Reading a minibinder interface, one substitution at a time

The starting design is a helical minibinder of 90 residues, modelled against an archaeal rhodanese domain-containing protein.

Target sequence: MPKSSPTISMDELRKLITTKQKYALIDVREPHELQFGMIPTAKNLPLTELPLALTLSDTEFKARYRFKKPTAKDTLILYCRTGGRSERAALFMRGKGYAARNYKGSIWEWSTIDPSVKRYGPEPRH

Starting design: DEEAEEAFRKLRRYFKKNRDKMTLYEKAELLSEVIFEVLLLIFEILDYPQFLRVYDKVSKLKEKFEKSDDLKEIIRIIDELFKIAKKYMQ

Backbone model:
Amino acid sequence: MPKSSPTISMDELRKLITTKQKYALIDVREPHELQFGMIPTAKNLPLTELPLALTLSDTEFKARYRFKKPTAKDTLILYCRTGGRSERAALFMRGKGYAARNYKGSIWEWSTIDPSVKRYGPEPRH
Amino acid sequence: DEEAEEAFRKLRRYFKKNRDKMTLYEKAELLSEVIFEVLLLIFEILDYPQFLRVYDKVSKLKEKFEKSDDLKEIIRIIDELFKIAKKYMQ
Repeated sequence: MPKSSPTISMDELRKLITTKQKYALIDVREPHELQFGMIPTAKNLPLTELPLALTLSDTEFKARYRFKKPTAKDTLILYCRTGGRSERAALFMRGKGYAARNYKGSIWEWSTIDPSVKRYGPEPRH
Repeated sequence: DEEAEEAFRKLRRYFKKNRDKMTLYEKAELLSEVIFEVLLLIFEILDYPQFLRVYDKVSKLKEKFEKSDDLKEIIRIIDELFKIAKKYMQ
């Protein structure tokens, strides 16, 4: 069986953002990577904190991460630098019942349409 | 199990071979993925208090790894992460 999660395209994500549809957009990069910019509306939750984050109550989650804990009813979109970490995150979240999708293009692709984010690190392999 | 042990062995070899070429961002990506797999393993096995204790230990190792430029320390940290994973894989 394939070990990949459902994805979302850049155009689909852009439409969600510009039409202000209800979704949760999670950046699973490490904090030091955020200096290169984040996709609009995104909140940071590092990949390595994701298992712990799911164990937290809504109140504990909000206190720790400063945003509302997503629910299984939310459209949940995950991204990182080039889509690898966020694929693992999306698979984990889907296994826990979330409607999770991977924005595989991530920061690397988003940088082509948004000057507030910058490419960094080695070019992704396809 | 032997597949996980081999994965850690390959990771250890990779860091040794590529230490001078690896950027901060490659370190962050590889470390995050390895730690995540360890956390998933213990997440499914341990009760919550034990999970929290191991999570804290792994988090401290992650911080040490991120701050380190010393190959010997980096390898030692990878070995400690493997030891944690091995304890629960049997």

Binder helix 2 supplies most of the interface. Its F36, L40 and F43 cover a largely hydrophobic patch that includes target L47, P51 and F92, while its E29 and E37 pair with target arginines. Near the start of that helix, binder Y25 lies against the target loop at Y120 and G121. From helix 3, binder Y48, F51 and Y55 meet the target stretch from P51 to T55.

Nothing here is measured in an experiment: all structures and binding effects are computed predictions. Each round makes one substitution in the reference, the best design so far, and only an improvement is carried forward.

1. Problem: What does S32Q, a longer polar side chain in binder helix 2, do to the starting design? Solution: Computed binding goes up. Serine forms a hydrogen bond with target E30, whereas glutamine rests against target E30, T48 and R85 and hydrogen-bonds to R85. Its extra reach probably lets it fill this polar pocket more fully, although neighboring contacts shift too. S32Q enters the reference.

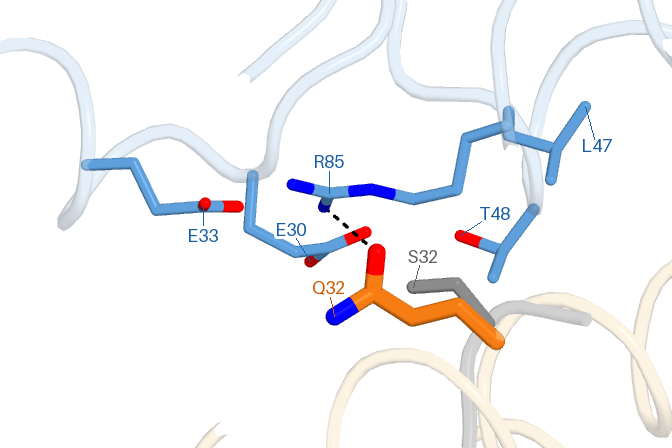
S32Q beside target E30, E33, L47, T48 and R85, with the old side chain gray, the new one orange and target residues blue. Only one of the repeated predictions is pictured each time, with dashes for its possible hydrogen bonds; the text goes by what most predictions agree on, which may be fewer bonds.

2. Problem: How does E26L, exchanging an acid for a hydrophobic group early in helix 2, compare? Solution: Predicted affinity is lower. Glutamate leans against target P122, but leucine finds no lasting partner. A greasier side chain apparently offers little when it does not settle on the target, and the reference keeps E26.

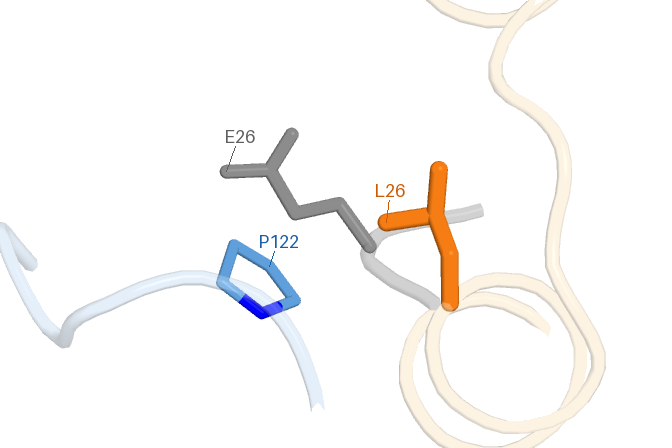
E26L near target P122.

3. Problem: What follows from L52V, which shortens a hydrophobic side chain in binder helix 3? Solution: The result is a predicted loss. Binder L52 touches the target's own L52, a contact that valine does not maintain. Binder Y48 and F51 also lose touch with that target leucine, suggesting that the shorter residue loosens the surrounding cluster. Leucine stays.

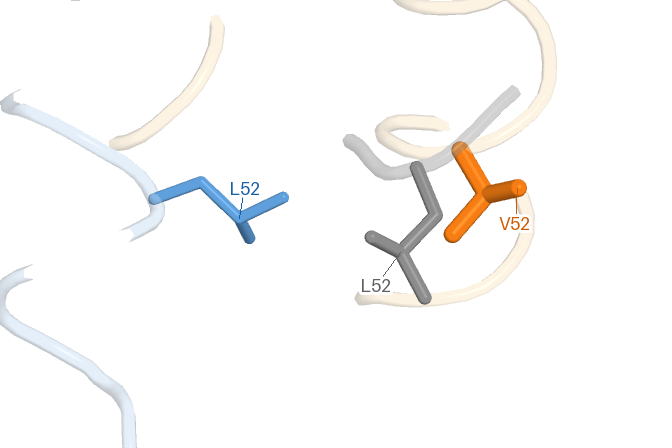
Binder L52V near target L52.

4. Problem: What happens when Y55F removes a hydroxyl from a ring in helix 3? Solution: The substitution is computed to be favorable. Phenylalanine retains tyrosine's contact with target L52 and adds one with target E49. The hydroxyl has no hydrogen bond to the target to give up, so a plain ring may simply nestle better here. The reference now carries S32Q/Y55F.

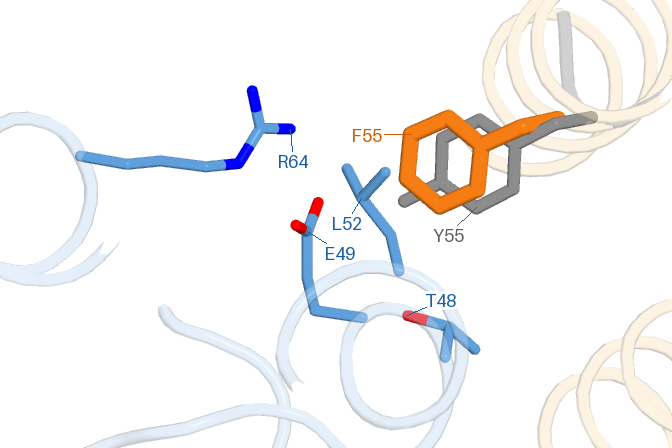
Y55F with target T48, E49, L52 and R64.

5. Problem: How does E29D, the same charge on a shorter side chain in helix 2, fare? Solution: Computed binding goes down sharply. Both acids form salt bridges with target R81 and R85, and both sit near the like charge of target E33. Only glutamate also lies snugly against R85, and binder Y25 loses target P122 in the variant. Length seems to matter alongside charge, so E29 remains.

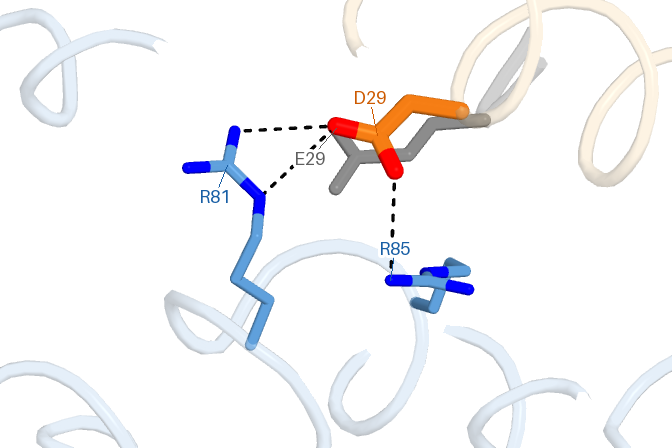
E29D with target R81 and R85.

6. Problem: What comes of L52Y, placing an aromatic ring in binder helix 3? Solution: There is a large predicted loss. In this reference the binder's leucine only grazes target L52, and tyrosine makes fuller contact. However, binder Y48 loses both its packing and its hydrogen bond with target T55. With valine also disfavored, leucine may be the size that best leaves its neighbors in place, and it is retained.

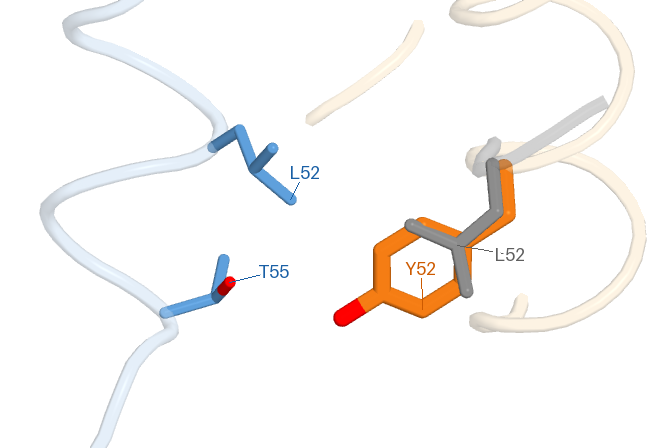
Binder L52Y with target L52 and T55.

7. Problem: What is the effect of A7L, enlarging a side chain in binder helix 1? Solution: Predicted affinity is much lower. Alanine and leucine each just brush target R88, so the contacts do not explain the drop. Crowding within the binder is one possibility. A7 is kept.

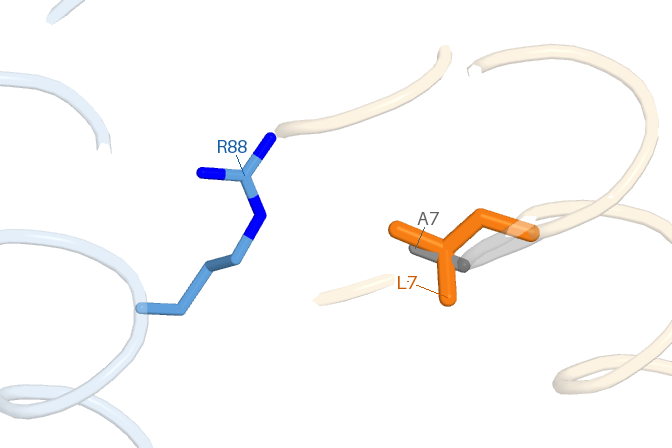
A7L near target R88.

8. Problem: How does the design respond to E37A, trimming an acid in helix 2 to a methyl group? Solution: The change is computed to be strongly unfavorable. Glutamate forms a salt bridge with target R88, while alanine has no stable contact with the target. Binder L40 also slips from target P51. Alanine suits helices well, which points to the missing charge pair as the likely cost. The reference holds on to E37.

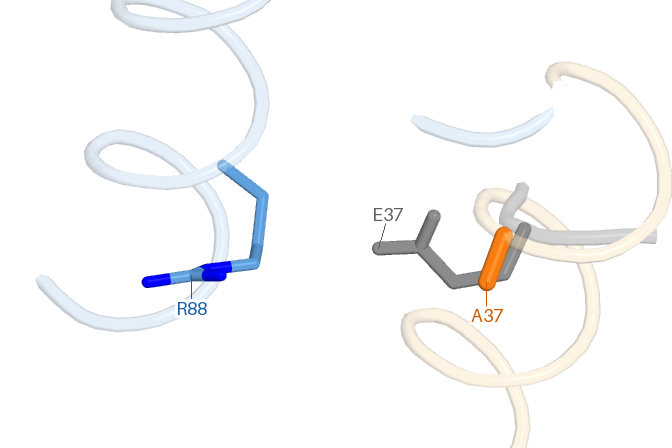
E37A near target R88.

9. Problem: What does Y48F, taking the hydroxyl off a ring in helix 3, bring? Solution: It brings a large predicted loss. Phenylalanine still touches target T55 and gains target L52, but cannot make tyrosine's hydrogen bond to T55. Compare round 4: the same chemical change has the opposite predicted effect, probably because this hydroxyl has a partner on the target. Y48 stays.

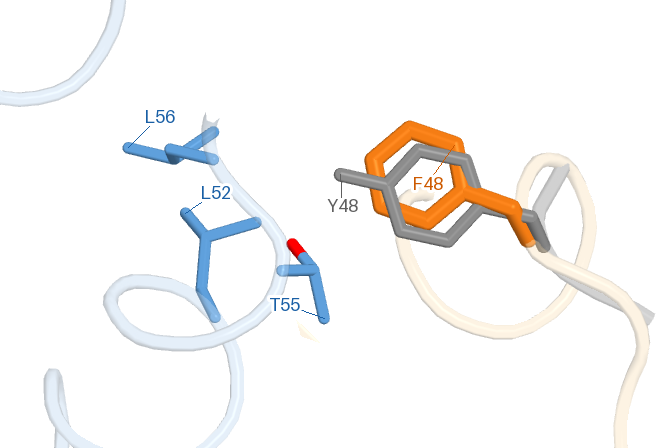
Y48F with target L52, T55 and L56.

10. Problem: Where does E37W, putting a large ring in helix 2, leave the design? Solution: Computed binding goes down steeply. Tryptophan lies against target R88 in place of the salt bridge. Aromatic rings can pair well with arginine, but here that contact appears a poor replacement for an opposite charge. The reference is unchanged.

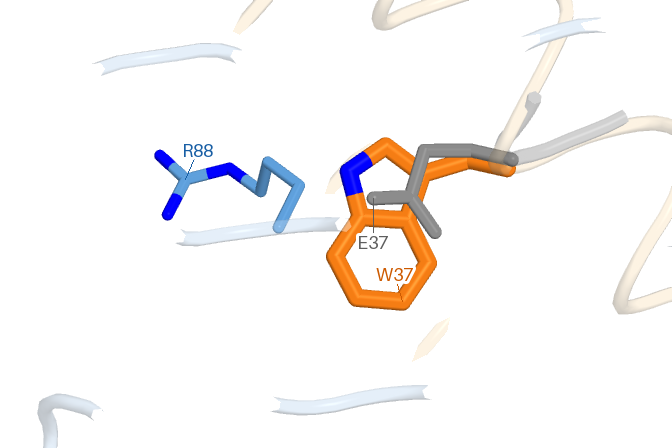
E37W with target R88.

11. Problem: What results from F51Y, adding a hydroxyl to a ring in helix 3? Solution: Predicted affinity is far lower. Phenylalanine spans target P51 and L52, whereas tyrosine keeps only L52, and the hydrogen bond from binder Y48 to target T55 disappears. A new salt bridge between binder E44 and target K96 does not make up the difference. The polar tip may shift the ring on this nonpolar surface, and F51 is retained.

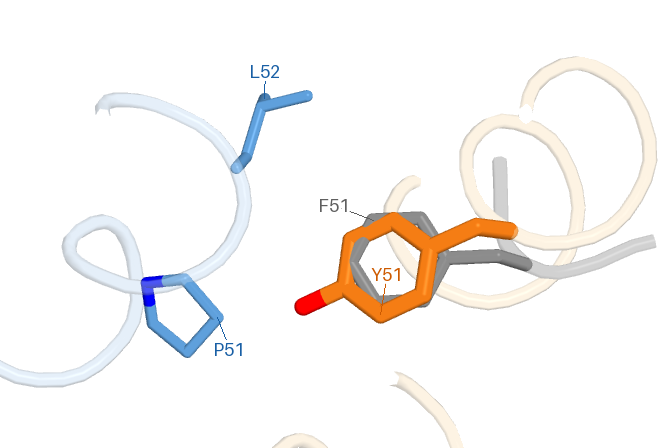
F51Y with target P51 and L52.

12. Problem: How does F51M, a flexible hydrophobic chain at the same position, perform? Solution: It is computed to be highly unfavorable. Methionine gives up target P51 and L52 and merely skims target T55. Binder F43 moves from T55 toward P51 and L52, and binder Y48 loses its hold on T55. Together with round 11, this suggests that the flat, nonpolar ring organizes its neighbors. Phenylalanine remains.

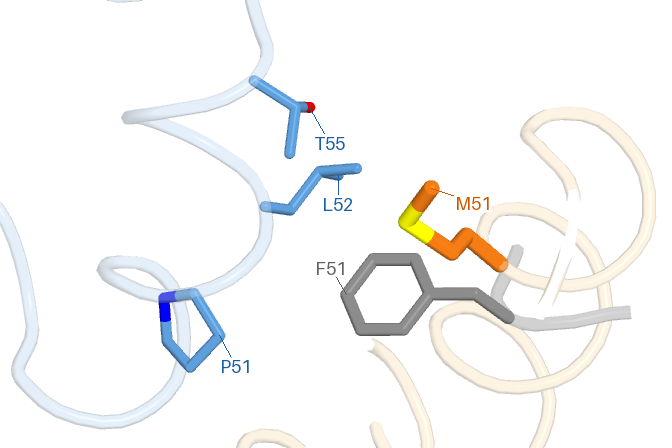
F51M with target P51, L52 and T55.

13. Problem: What happens with Y25W, a larger aromatic near the start of helix 2? Solution: A large predicted loss follows. Tryptophan keeps tyrosine's contacts with target Y120, G121 and P122 and adds target F36. The contacts alone do not account for the result, a reminder that touching more residues need not mean fitting better. Y25 stays.

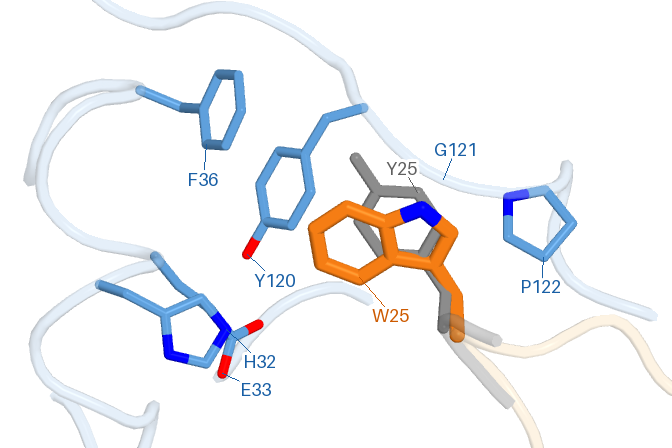
Y25W with target H32, E33, F36, Y120, G121 and P122.

14. Problem: And what of Y25T, a small polar residue at that position? Solution: Computed binding is about the same. Threonine leaves target Y120, retains G121 and P122, and picks up R81, while binder K62 gains a hydrogen bond to target T48. These exchanges may balance out, and a ring seems dispensable here. With no clear gain, the reference keeps tyrosine.

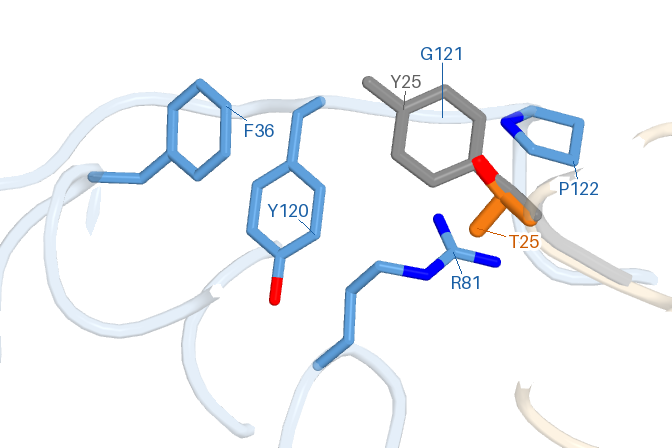
Y25T with target F36, R81, Y120, G121 and P122.

15. Problem: How does L40F, a bulkier hydrophobic residue in helix 2, affect the design? Solution: Computed binding goes down a long way. Leucine bridges target P51 and F92, but phenylalanine contacts only F92. Binder L39 and F43 find additional partners, and binder Q32 loses target T48. The rigid ring probably fits the space poorly and shifts the helix. L40 is kept.

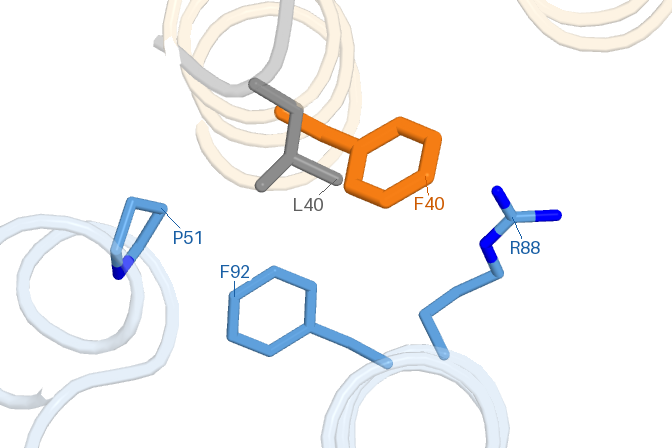
L40F with target P51, R88 and F92.

16. Problem: What does L39D, introducing an acid into helix 2, do? Solution: Predicted affinity is much lower. Leucine rests on target P51, while aspartate hardly reaches P51 or T48. Binder F36 also loses target L50, and binder L40 loses P51. A short, charged group likely breaks up this hydrophobic patch without gaining a salt bridge in return. Leucine stays in the reference.

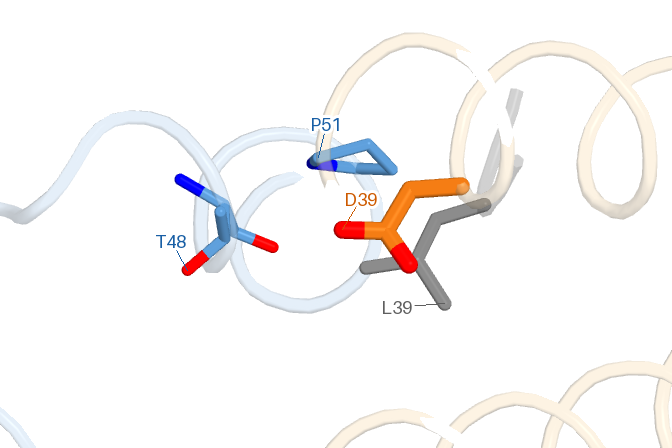
L39D near target T48 and P51.

17. Problem: What is the outcome of E37P, placing a proline within helix 2? Solution: The predicted loss is large. Proline makes only glancing contact with target R88, and the salt bridge is gone. Binder E29 no longer lies snugly against target R85, and binder F36 loses target L50. Proline may distort the helix, but the missing charge is what it shares with alanine and tryptophan. E37 remains.

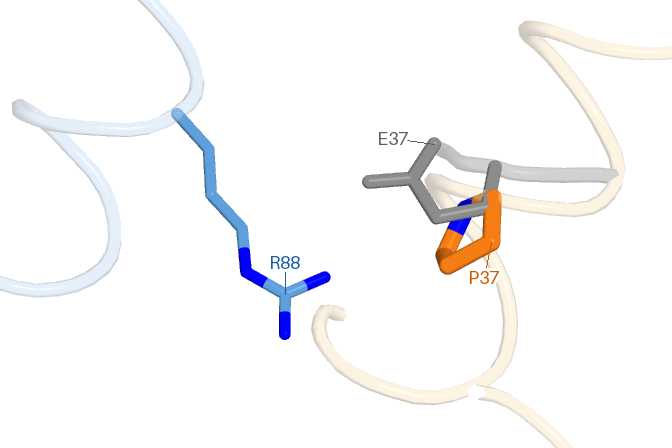
E37P near target R88.

18. Problem: How does Y25L, a branched hydrophobic residue near the start of helix 2, compare? Solution: It is computed to be unfavorable. Leucine preserves the contacts with target Y120, G121 and P122 and adds R81. Since threonine is tolerated while leucine and tryptophan are not, added hydrophobic contact does not appear to be what this site needs, though the contacts leave the reason open. Tyrosine is retained.

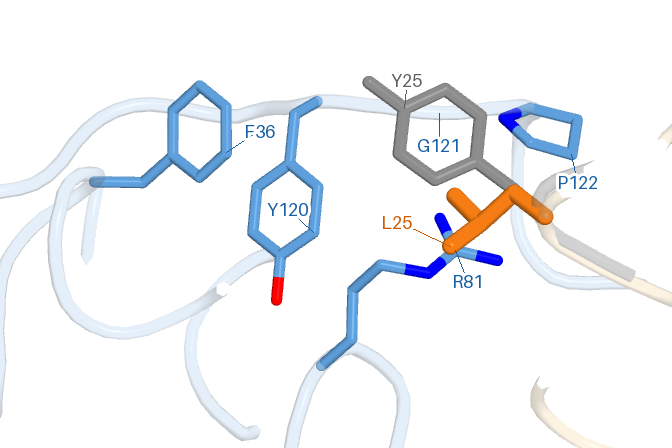
Y25L with target F36, R81, Y120, G121 and P122.

The best design overall is S32Q/Y55F. Its predicted binding is far better than that of the starting design, and its interface is modelled with confidence.

Final design: DEEAEEAFRKLRRYFKKNRDKMTLYEKAELLQEVIFEVLLLIFEILDYPQFLRVFDKVSKLKEKFEKSDDLKEIIRIIDELFKIAKKYMQ

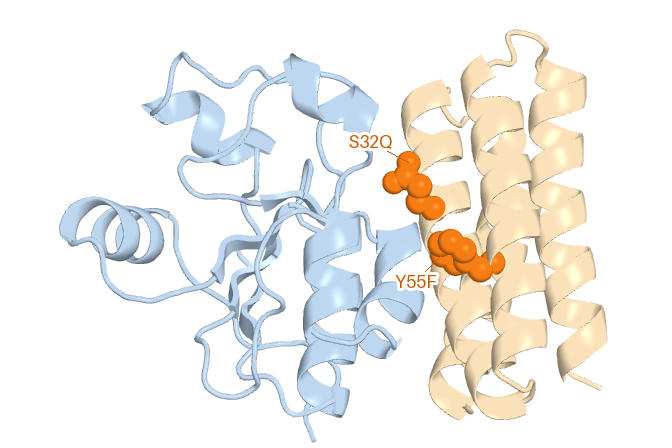
The whole final complex, with the target pale blue, the binder pale orange and the side chains that differ from the start shown as orange spheres.

For this target, the predictions favor a closely fitted hydrophobic center. Binder F36, never varied here, lies among target L47, L50, P51, R88 and F92. Beside it, leucines are preferred at binder positions 39 and 40. Along target P51 and L52, the predictions favor phenylalanine at binder positions 51 and 55, with leucine at 52.

Around that center, they favor polar groups with the right reach: binder Q32 toward target R85, binder E29 toward target R81 and R85, and binder E37 toward target R88. Tyrosine is preferred at binder position 48, where its hydroxyl meets target T55, and every variant that loses this hydrogen bond is computed to fare much worse. Near the target loop around P122, glutamate is favored over leucine at binder position 26, and tyrosine and threonine serve about equally at 25.

The predictions argue against shortening the binder's acid at 29, removing the one at 37, putting an acid at 39, or adding bulk at 7, 25, 40 or 52. What they favor is the side chain whose length and chemistry match its partner while leaving neighboring contacts intact.